# A minibinder meets a CoA-binding protein

The starting design is a 92-residue minibinder that lays a four-stranded sheet and a helix against its target, a CoA-binding protein from Chloroflexota. All structures and outcomes here are computer predictions, not laboratory measurements.

Target sequence: MADLIQFYAQEPVWAVVGASNDRRKYGNRIYRTLRSAGYTVYAINDHESQVEGDTAYARLADLPQIPTVVDMVIPPWNAQSVVEEAVTLGVKALWFQPGAENPAAIRWAKEQGLDVIEDCILVHHVQQSATTSPPPSLPQIGGGAGSPKTKVR

Starting binder: MLEKIIKVFEKLLELLEENGFEILGTTGKIYSDGSAFFVIYLKIDEKRFVIIFLHPYNGGIEMNFRDDQRNMDEVFDKLFKIYDKAVEEVNQ

Backbone model:
Amino acid sequence: MADLIQFYAQEPVWAVVGASNDRRKYGNRIYRTLRSAGYTVYAINDHESQVEGDTAYARLADLPQIPTVVDMVIPPWNAQSVVEEAVTLGVKALWFQPGAENPAAIRWAKEQGLDVIEDCILVHHVQQSATTSPPPSLPQIGGGAGSPKTKVR
Amino acid sequence: MLEKIIKVFEKLLELLEENGFEILGTTGKIYSDGSAFFVIYLKIDEKRFVIIFLHPYNGGIEMNFRDDQRNMDEVFDKLFKIYDKAVEEVNQ
Repeated sequence: MADLIQFYAQEPVWAVVGASNDRRKYGNRIYRTLRSAGYTVYAINDHESQVEGDTAYARLADLPQIPTVVDMVIPPWNAQSVVEEAVTLGVKALWFQPGAENPAAIRWAKEQGLDVIEDCILVHHVQQSATTSPPPSLPQIGGGAGSPKTKVR
Repeated sequence: MLEKIIKVFEKLLELLEENGFEILGTTGKIYSDGSAFFVIYLKIDEKRFVIIFLHPYNGGIEMNFRDDQRNMDEVFDKLFKIYDKAVEEVNQ
């Protein structure tokens, strides 16, 4: 798992399925975090034409380019059709956030050759590399050392 | 931070039950570097459910939601008030 996290953190183009304009929702936090980390990130939301001022798209197939990594932040019962679309389009990895996992869809995606990450992206401090000699290997287990104590509202 | 998020999680569960919410389940992960997240699956009423996600963010703890229902503003407001009380009690 940590090896896949390190590997896909090098990829520049992502989609967030379940991105939202509602800043109380997990999908909004994920979308904004990836944007600020330097990735090209597309918002997938079939009820919004924009997320945080950026164009939102109803489906992965509508994107102007195929993302390498698709971050899954939707209820598990909605996952199968998105996973099938991702496979058809040639997406390389699915990253399921906590609470979005669909065991059958994950198993099927792995059988189709996709890499699957099941973890909270927020704890890993992923960052788009500013200059690229991709490091060949090292896993990053568990993210950084202790955070300062504060409350975020 | 790890000790704090665990105490907040535990107090939040207690206060949610005291306020009449039904906890359907919890999950979470604690990392060797002291990071953590927790998930609470919550039944609001016969038709509405919410997933509470508690995670580190920007040097603190943040609570976010996931749902697929409409008209959740009142529910989210109440949950944030319960969360604020949990944090306040842990800080005492």

The binder's fourth strand runs along the target's Arg24, Lys25 and Tyr26, hydrogen-bonding to the backbone there. The binder's second helix also covers this positively charged stretch. Across the sheet, aromatic side chains meet the target's Pro98 and Cys120, while the first strand reaches the target's Asp119 and Val123.

Each candidate is built from the best design so far, the incumbent, and compared with it.

## The outer strands and the second helix

What happens when the binder takes Tyr31→Glu, Asp33→Glu and Asp84→Glu together? The candidate underperforms the starting design in silico. On the first strand, Tyr31 hydrogen-bonds to the target's Asp119 and rests against its Val123. Glu31 still reaches the valine but brings a negative charge close to the aspartate. In the second helix, Glu84 loses the salt bridges that Asp84 makes with the target's Lys151 and Arg153, while loop position 33 has no lasting contact in either form. Repulsion and lost bridges could both outweigh a new hydrogen bond from binder Arg70 to target His47.

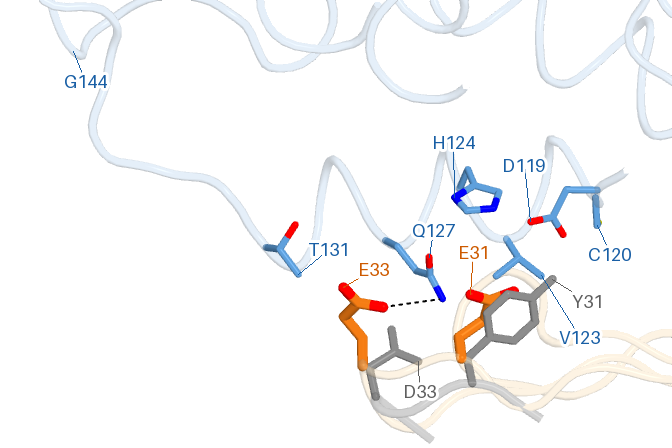
Tyr31→Glu and Asp33→Glu near the target's Asp119 and Val123, with old side chains in gray, new ones in orange and target residues in blue. The close-ups each come from a single predicted structure, whose polar contacts are dashed; the description keeps to bonds found in a majority of the models.

How do Tyr31→Phe, Ile61→Val and Asp67→Gln fare? They are computed to be strongly unfavorable, and the binder can no longer be placed reliably. Phenylalanine lacks the hydroxyl that tyrosine offers the target's Asp119, and glutamine lacks the charge that pairs loop residue Asp67 with the target's Lys25. Ile61, on the fourth strand, only grazes the target's tail. Any of these mutations could contribute.

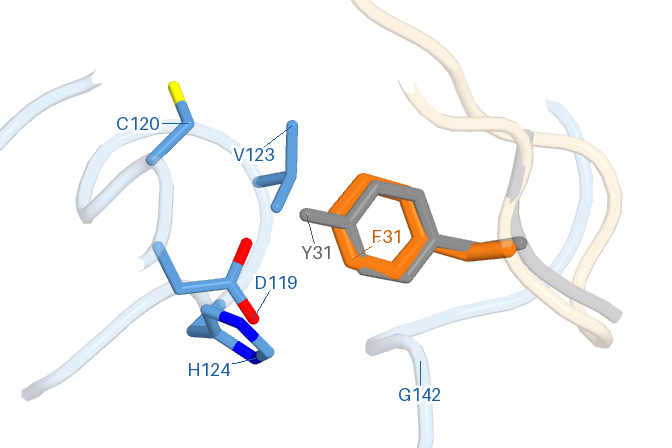
Tyr31→Phe laid onto the incumbent's pose, beside the target's Asp119, Cys120 and Val123.

What does Glu62→Tyr do on the fourth strand? It underperforms in silico. Glu62 forms a salt bridge with the target's Arg29, whereas tyrosine simply lies against that arginine and the target's Pro148. The binder shifts, its Tyr57 loses a hydrogen bond to the same arginine, and its Arg66 stops nestling against the target's Gly99. A neutral ring seems a poor substitute for a complementary charge.

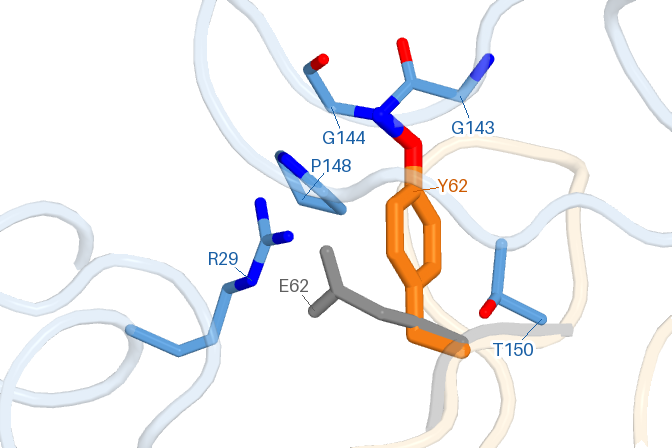
Glu62→Tyr near the target's Arg29, Pro148 and Thr150, with the old binder laid onto the new pose.

And Phe76→Leu, in the second helix? This mutation is computed to be highly unfavorable. Phe76 lies against the target's Arg24 and Lys25, whose long side chains can suit a flat aromatic face. Leucine is hydrophobic too, so the ring's size or shape probably matters, although the candidate yields no dependable arrangement to inspect.

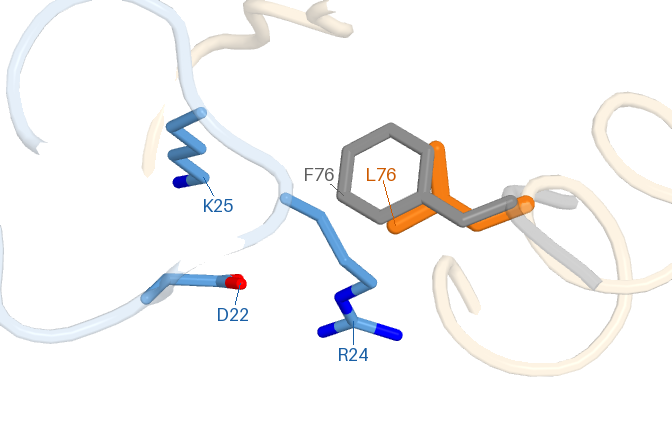
Phe76→Leu laid onto the incumbent's pose, with the target's Asp22, Arg24 and Lys25.

What comes of Tyr31→Gln by itself? It underperforms in silico by a wide margin, leaving the binder's position uncertain. Glutamine can hydrogen-bond, but has no ring to spread over the target's Asp119 and Val123. All the replacements tried here fit a preference for tyrosine's ring and hydroxyl together, though only this one is tested alone. The contacts do not explain why the Glu31 candidate suffers less.

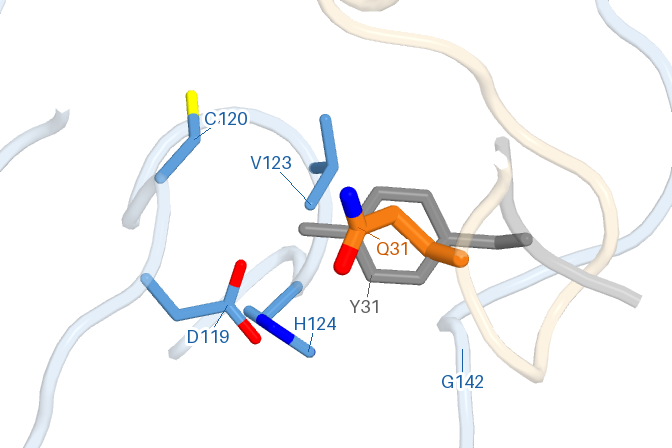
Tyr31→Gln laid onto the incumbent's pose, next to the target's Asp119, Cys120 and Val123.

## The fourth strand and its neighbors

How does the binder respond to Asn64→Leu? The candidate far outperforms the starting design in silico and becomes the incumbent. Asn64, on the fourth strand, hydrogen-bonds to the backbone of the target's Arg24 and touches its Lys25 and Tyr26. Leucine gives up that bond but fits against all of these residues and the target's Arg29. The likely lesson is that a charged patch also offers nonpolar surface, here a tyrosine ring and the carbon stems of arginine and lysine.

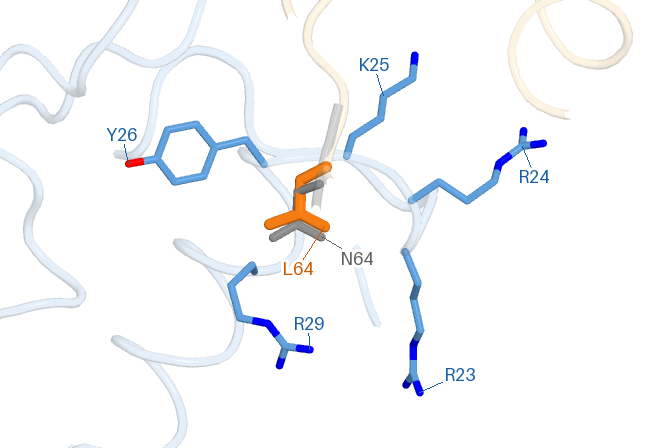
Asn64→Leu among the target's Arg24, Lys25, Tyr26 and Arg29.

With Leu64 in place, what follows from Phe37→Arg, Phe53→Tyr and Phe65→His? The combination is computed to be strongly unfavorable, and no trustworthy complex emerges. Phe37 and Phe53, on the middle strands, cover the target's Pro98 and Cys120. Phe65 leans on the target's Arg24 and pairs its backbone with that residue and the target's Tyr26. Making these side chains more polar plausibly spoils the fit, but their effects cannot be separated.

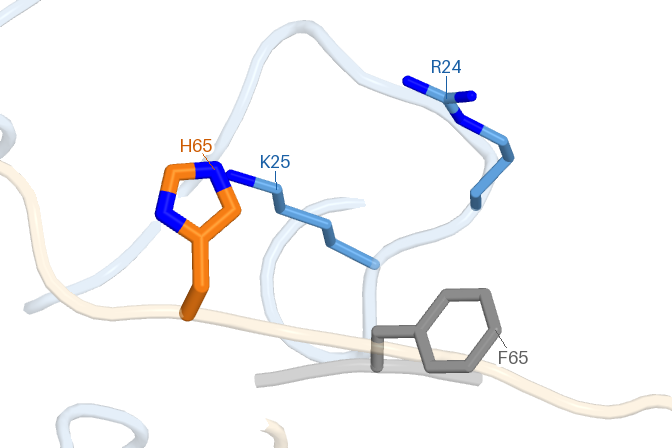
Phe65→His laid onto the incumbent's pose, beside the target's Arg24 and Lys25.

What about Tyr57→Asn, Leu64→Met and Asp67→Trp? This candidate heavily underperforms the incumbent in silico, with no reliable placement. It shortens the third-strand residue that hydrogen-bonds to the target's Arg29, swaps leucine for a more flexible chain, and puts a bulky ring where an acid pairs with the target's Lys25. With so much changed, methionine cannot be judged on its own.

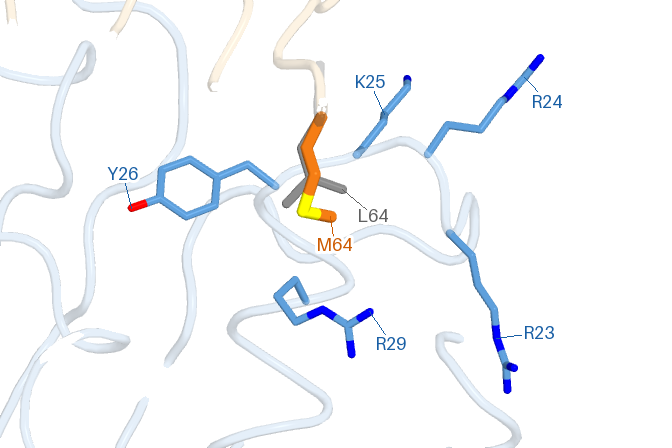
Leu64→Met laid onto the incumbent's pose, among the target's Arg24, Lys25, Tyr26 and Arg29.

Where do Phe49→Tyr, Arg66→Ile and Asp67→Ser lead? The candidate outperforms the incumbent in silico, and all three mutations are carried forward. On the third strand, either ring at position 49 meets the target's Trp77. On the fourth, Ile66 keeps arginine's contacts with the target's Tyr26, Val73, Ile74, Pro75 and Gly99, but gives up its hydrogen bonds to the target backbone. Ser67 trades the salt bridge with the target's Lys25 for a hydrogen bond made through its own backbone.

Elsewhere, binder Ile51 gains contact with target Gly99, and binder Asp77 forms a salt bridge with target Arg24. Against that, binder Asp68 loses a hydrogen bond to target Trp77, and binder Asp73 nears the like-charged target Asp22. Isoleucine may suit its largely nonpolar surroundings better than arginine does, but the credit belongs to the set.

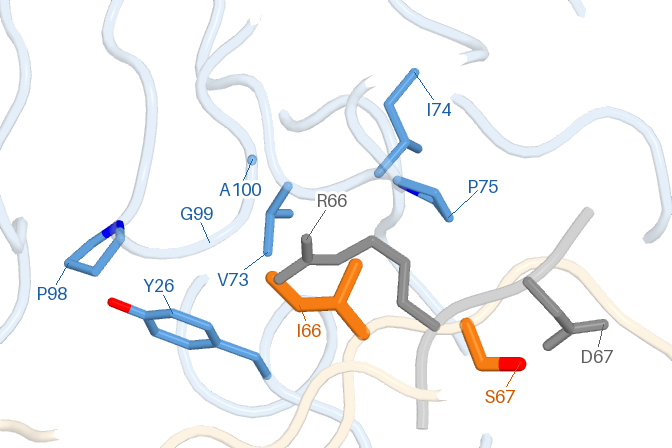
Arg66→Ile and Asp67→Ser with the target's Tyr26, Val73, Ile74, Pro75 and Gly99.

## Across the helix and the face of the sheet

Does Phe80→Tyr make a difference in the second helix? It is computed to be roughly neutral, so the incumbent stays. Both rings rest against the target's Arg24, and the added hydroxyl finds no steady partner on the target.

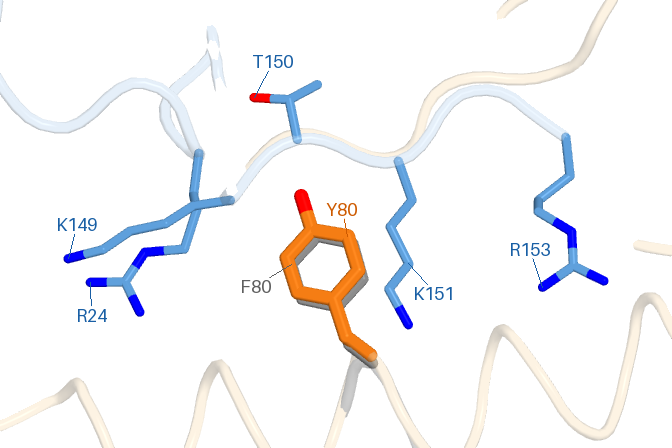
Phe80→Tyr near the target's Arg24, Lys151 and Arg153.

What is the effect of Ser35→Glu, Phe37→Tyr and Tyr49→Gly on the middle strands? The candidate about matches the incumbent in silico and is not kept. Glu35 makes fuller contact with the target's Val123, Tyr37 still covers the target's Pro98 and Cys120, and Gly49 lets go of the target's Trp77. Either the ring at position 49 contributes little, or the other mutations offset its loss.

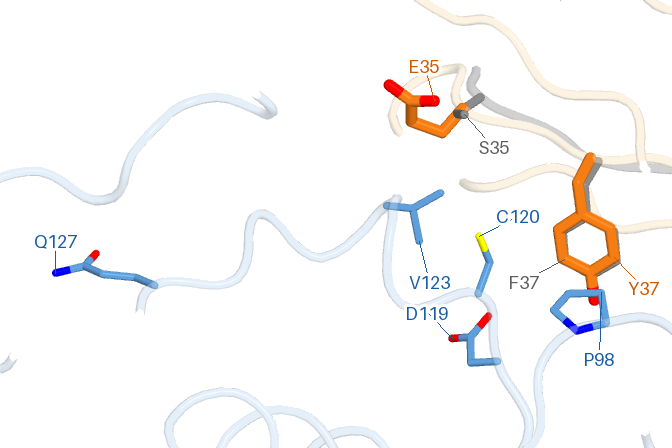
Phe37→Tyr and Ser35→Glu beside the target's Pro98, Cys120 and Val123.

How do Ile5→Leu, Gly60→Glu and Phe65→Leu compare? They come out about even in silico, leaving the incumbent in place. Position 5, in the first helix, has no steady target contact either way, and Glu60 loses glycine's faint touch on the target's Val152. The binder shifts, and neither Leu64 nor Leu65 lies against the target's Arg24. Yet Leu65 keeps the backbone hydrogen bonds to the target's Arg24 and Tyr26, which may matter more here than the ring.

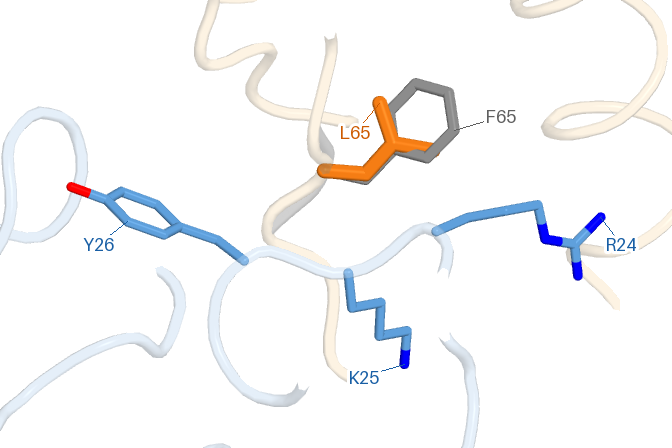
Phe65→Leu alongside the target's Arg24, Lys25 and Tyr26.

What happens with Ile51→Ala, Glu62→Ser and Ile66→Lys? Together they are computed to be very unfavorable. On the third strand, alanine loses isoleucine's contacts with the target's Pro76 and Gly99. Ser62 offers the target's Arg29 a hydrogen bond in place of a salt bridge. Lys66 bonds to the backbone of the target's Gly99 but loses touch with its Tyr26 and Pro75.

The binder's Tyr41 and His55 gain hydrogen bonds, while its Val39, Tyr57 and Asp77 each lose an interaction. Thinner nonpolar contact and weaker charge pairing are plausible causes, though no single mutation can be blamed.

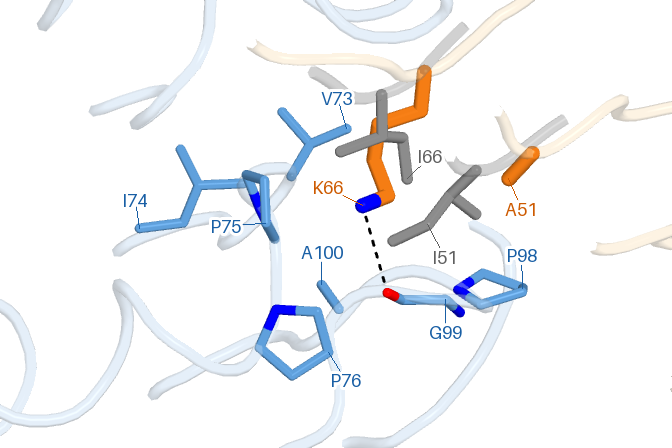
Ile66→Lys and Ile51→Ala near the target's Val73, Ile74, Pro75, Pro76 and Gly99.

How does Phe37→Val fare alone on the second strand? It performs on a par with the incumbent in silico and is not adopted. The ring covers the target's Pro98 and Cys120, whereas valine only brushes the target's Pro98 and Val123. A large side chain appears dispensable here, perhaps because the binder's Phe53 covers the same patch.

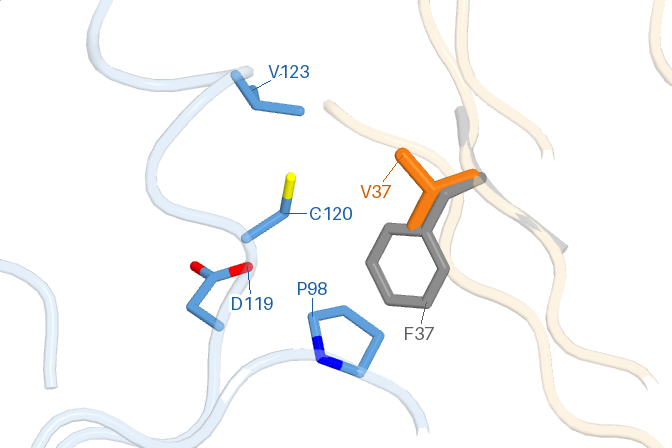
Phe37→Val with the target's Pro98, Cys120 and Val123.

And Met63→Trp, on the fourth strand? It underperforms sharply in silico, and the binder's placement becomes unreliable. Methionine only skims the target's Arg24, so lost contact hardly explains the result. The bulky ring might crowd the interface or disturb the binder's own fold.

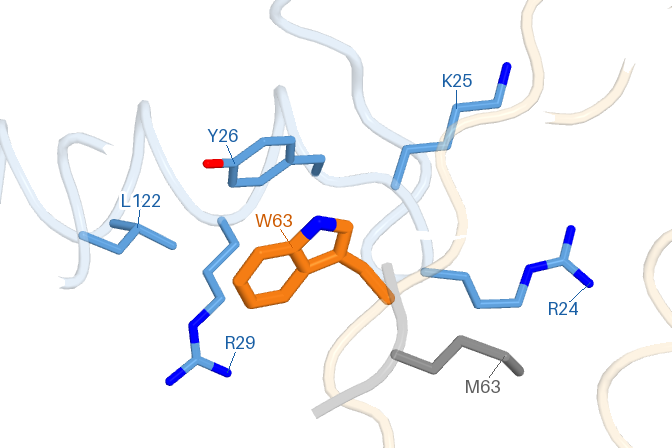
Met63→Trp laid onto the incumbent's pose, near the target's Arg24, Tyr26 and Arg29.

## The whole interface

The best design carries Phe49→Tyr, Asn64→Leu, Arg66→Ile and Asp67→Ser. It far outperforms the starting design in silico, and its interface is predicted with confidence.

Final binder: MLEKIIKVFEKLLELLEENGFEILGTTGKIYSDGSAFFVIYLKIDEKRYVIIFLHPYNGGIEMLFISDQRNMDEVFDKLFKIYDKAVEEVNQ

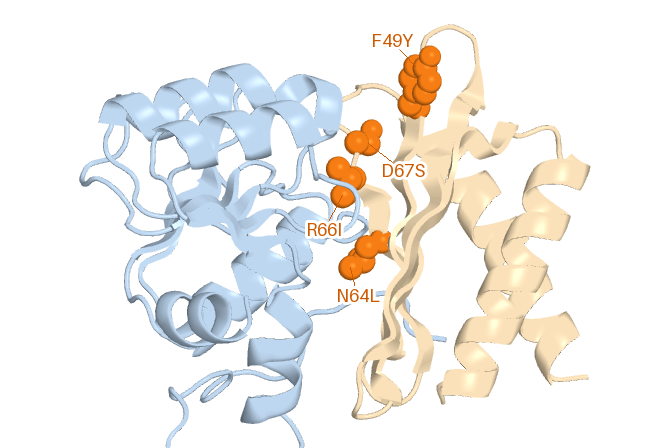
The final complex, with the target in pale blue, the binder in pale orange and side chains that differ from the start as orange spheres.

The predictions favor a binder whose fourth strand pairs with the backbone of the target's Arg24 and Tyr26 through position 65, with nonpolar side chains on either side. Leucine at binder position 64 has the clearest support. Isoleucine at 66, facing the target's Val73 to Pro75, is favored as part of a set with Tyr49 and Ser67.

Around that strand, the predictions favor keeping the binder's Tyr31 against the target's Asp119 and Val123, an acid at 62 for the target's Arg29, and an aromatic ring at 76 for the target's Arg24 and Lys25. Binder positions 37, 49 and 80 look more forgiving. The changes to avoid are removing the ring at 31 or 76, neutralizing 62 and putting tryptophan at 63. On the weaker evidence of combined mutations, the predictions also discourage adding positive charge to the sheet's nonpolar face.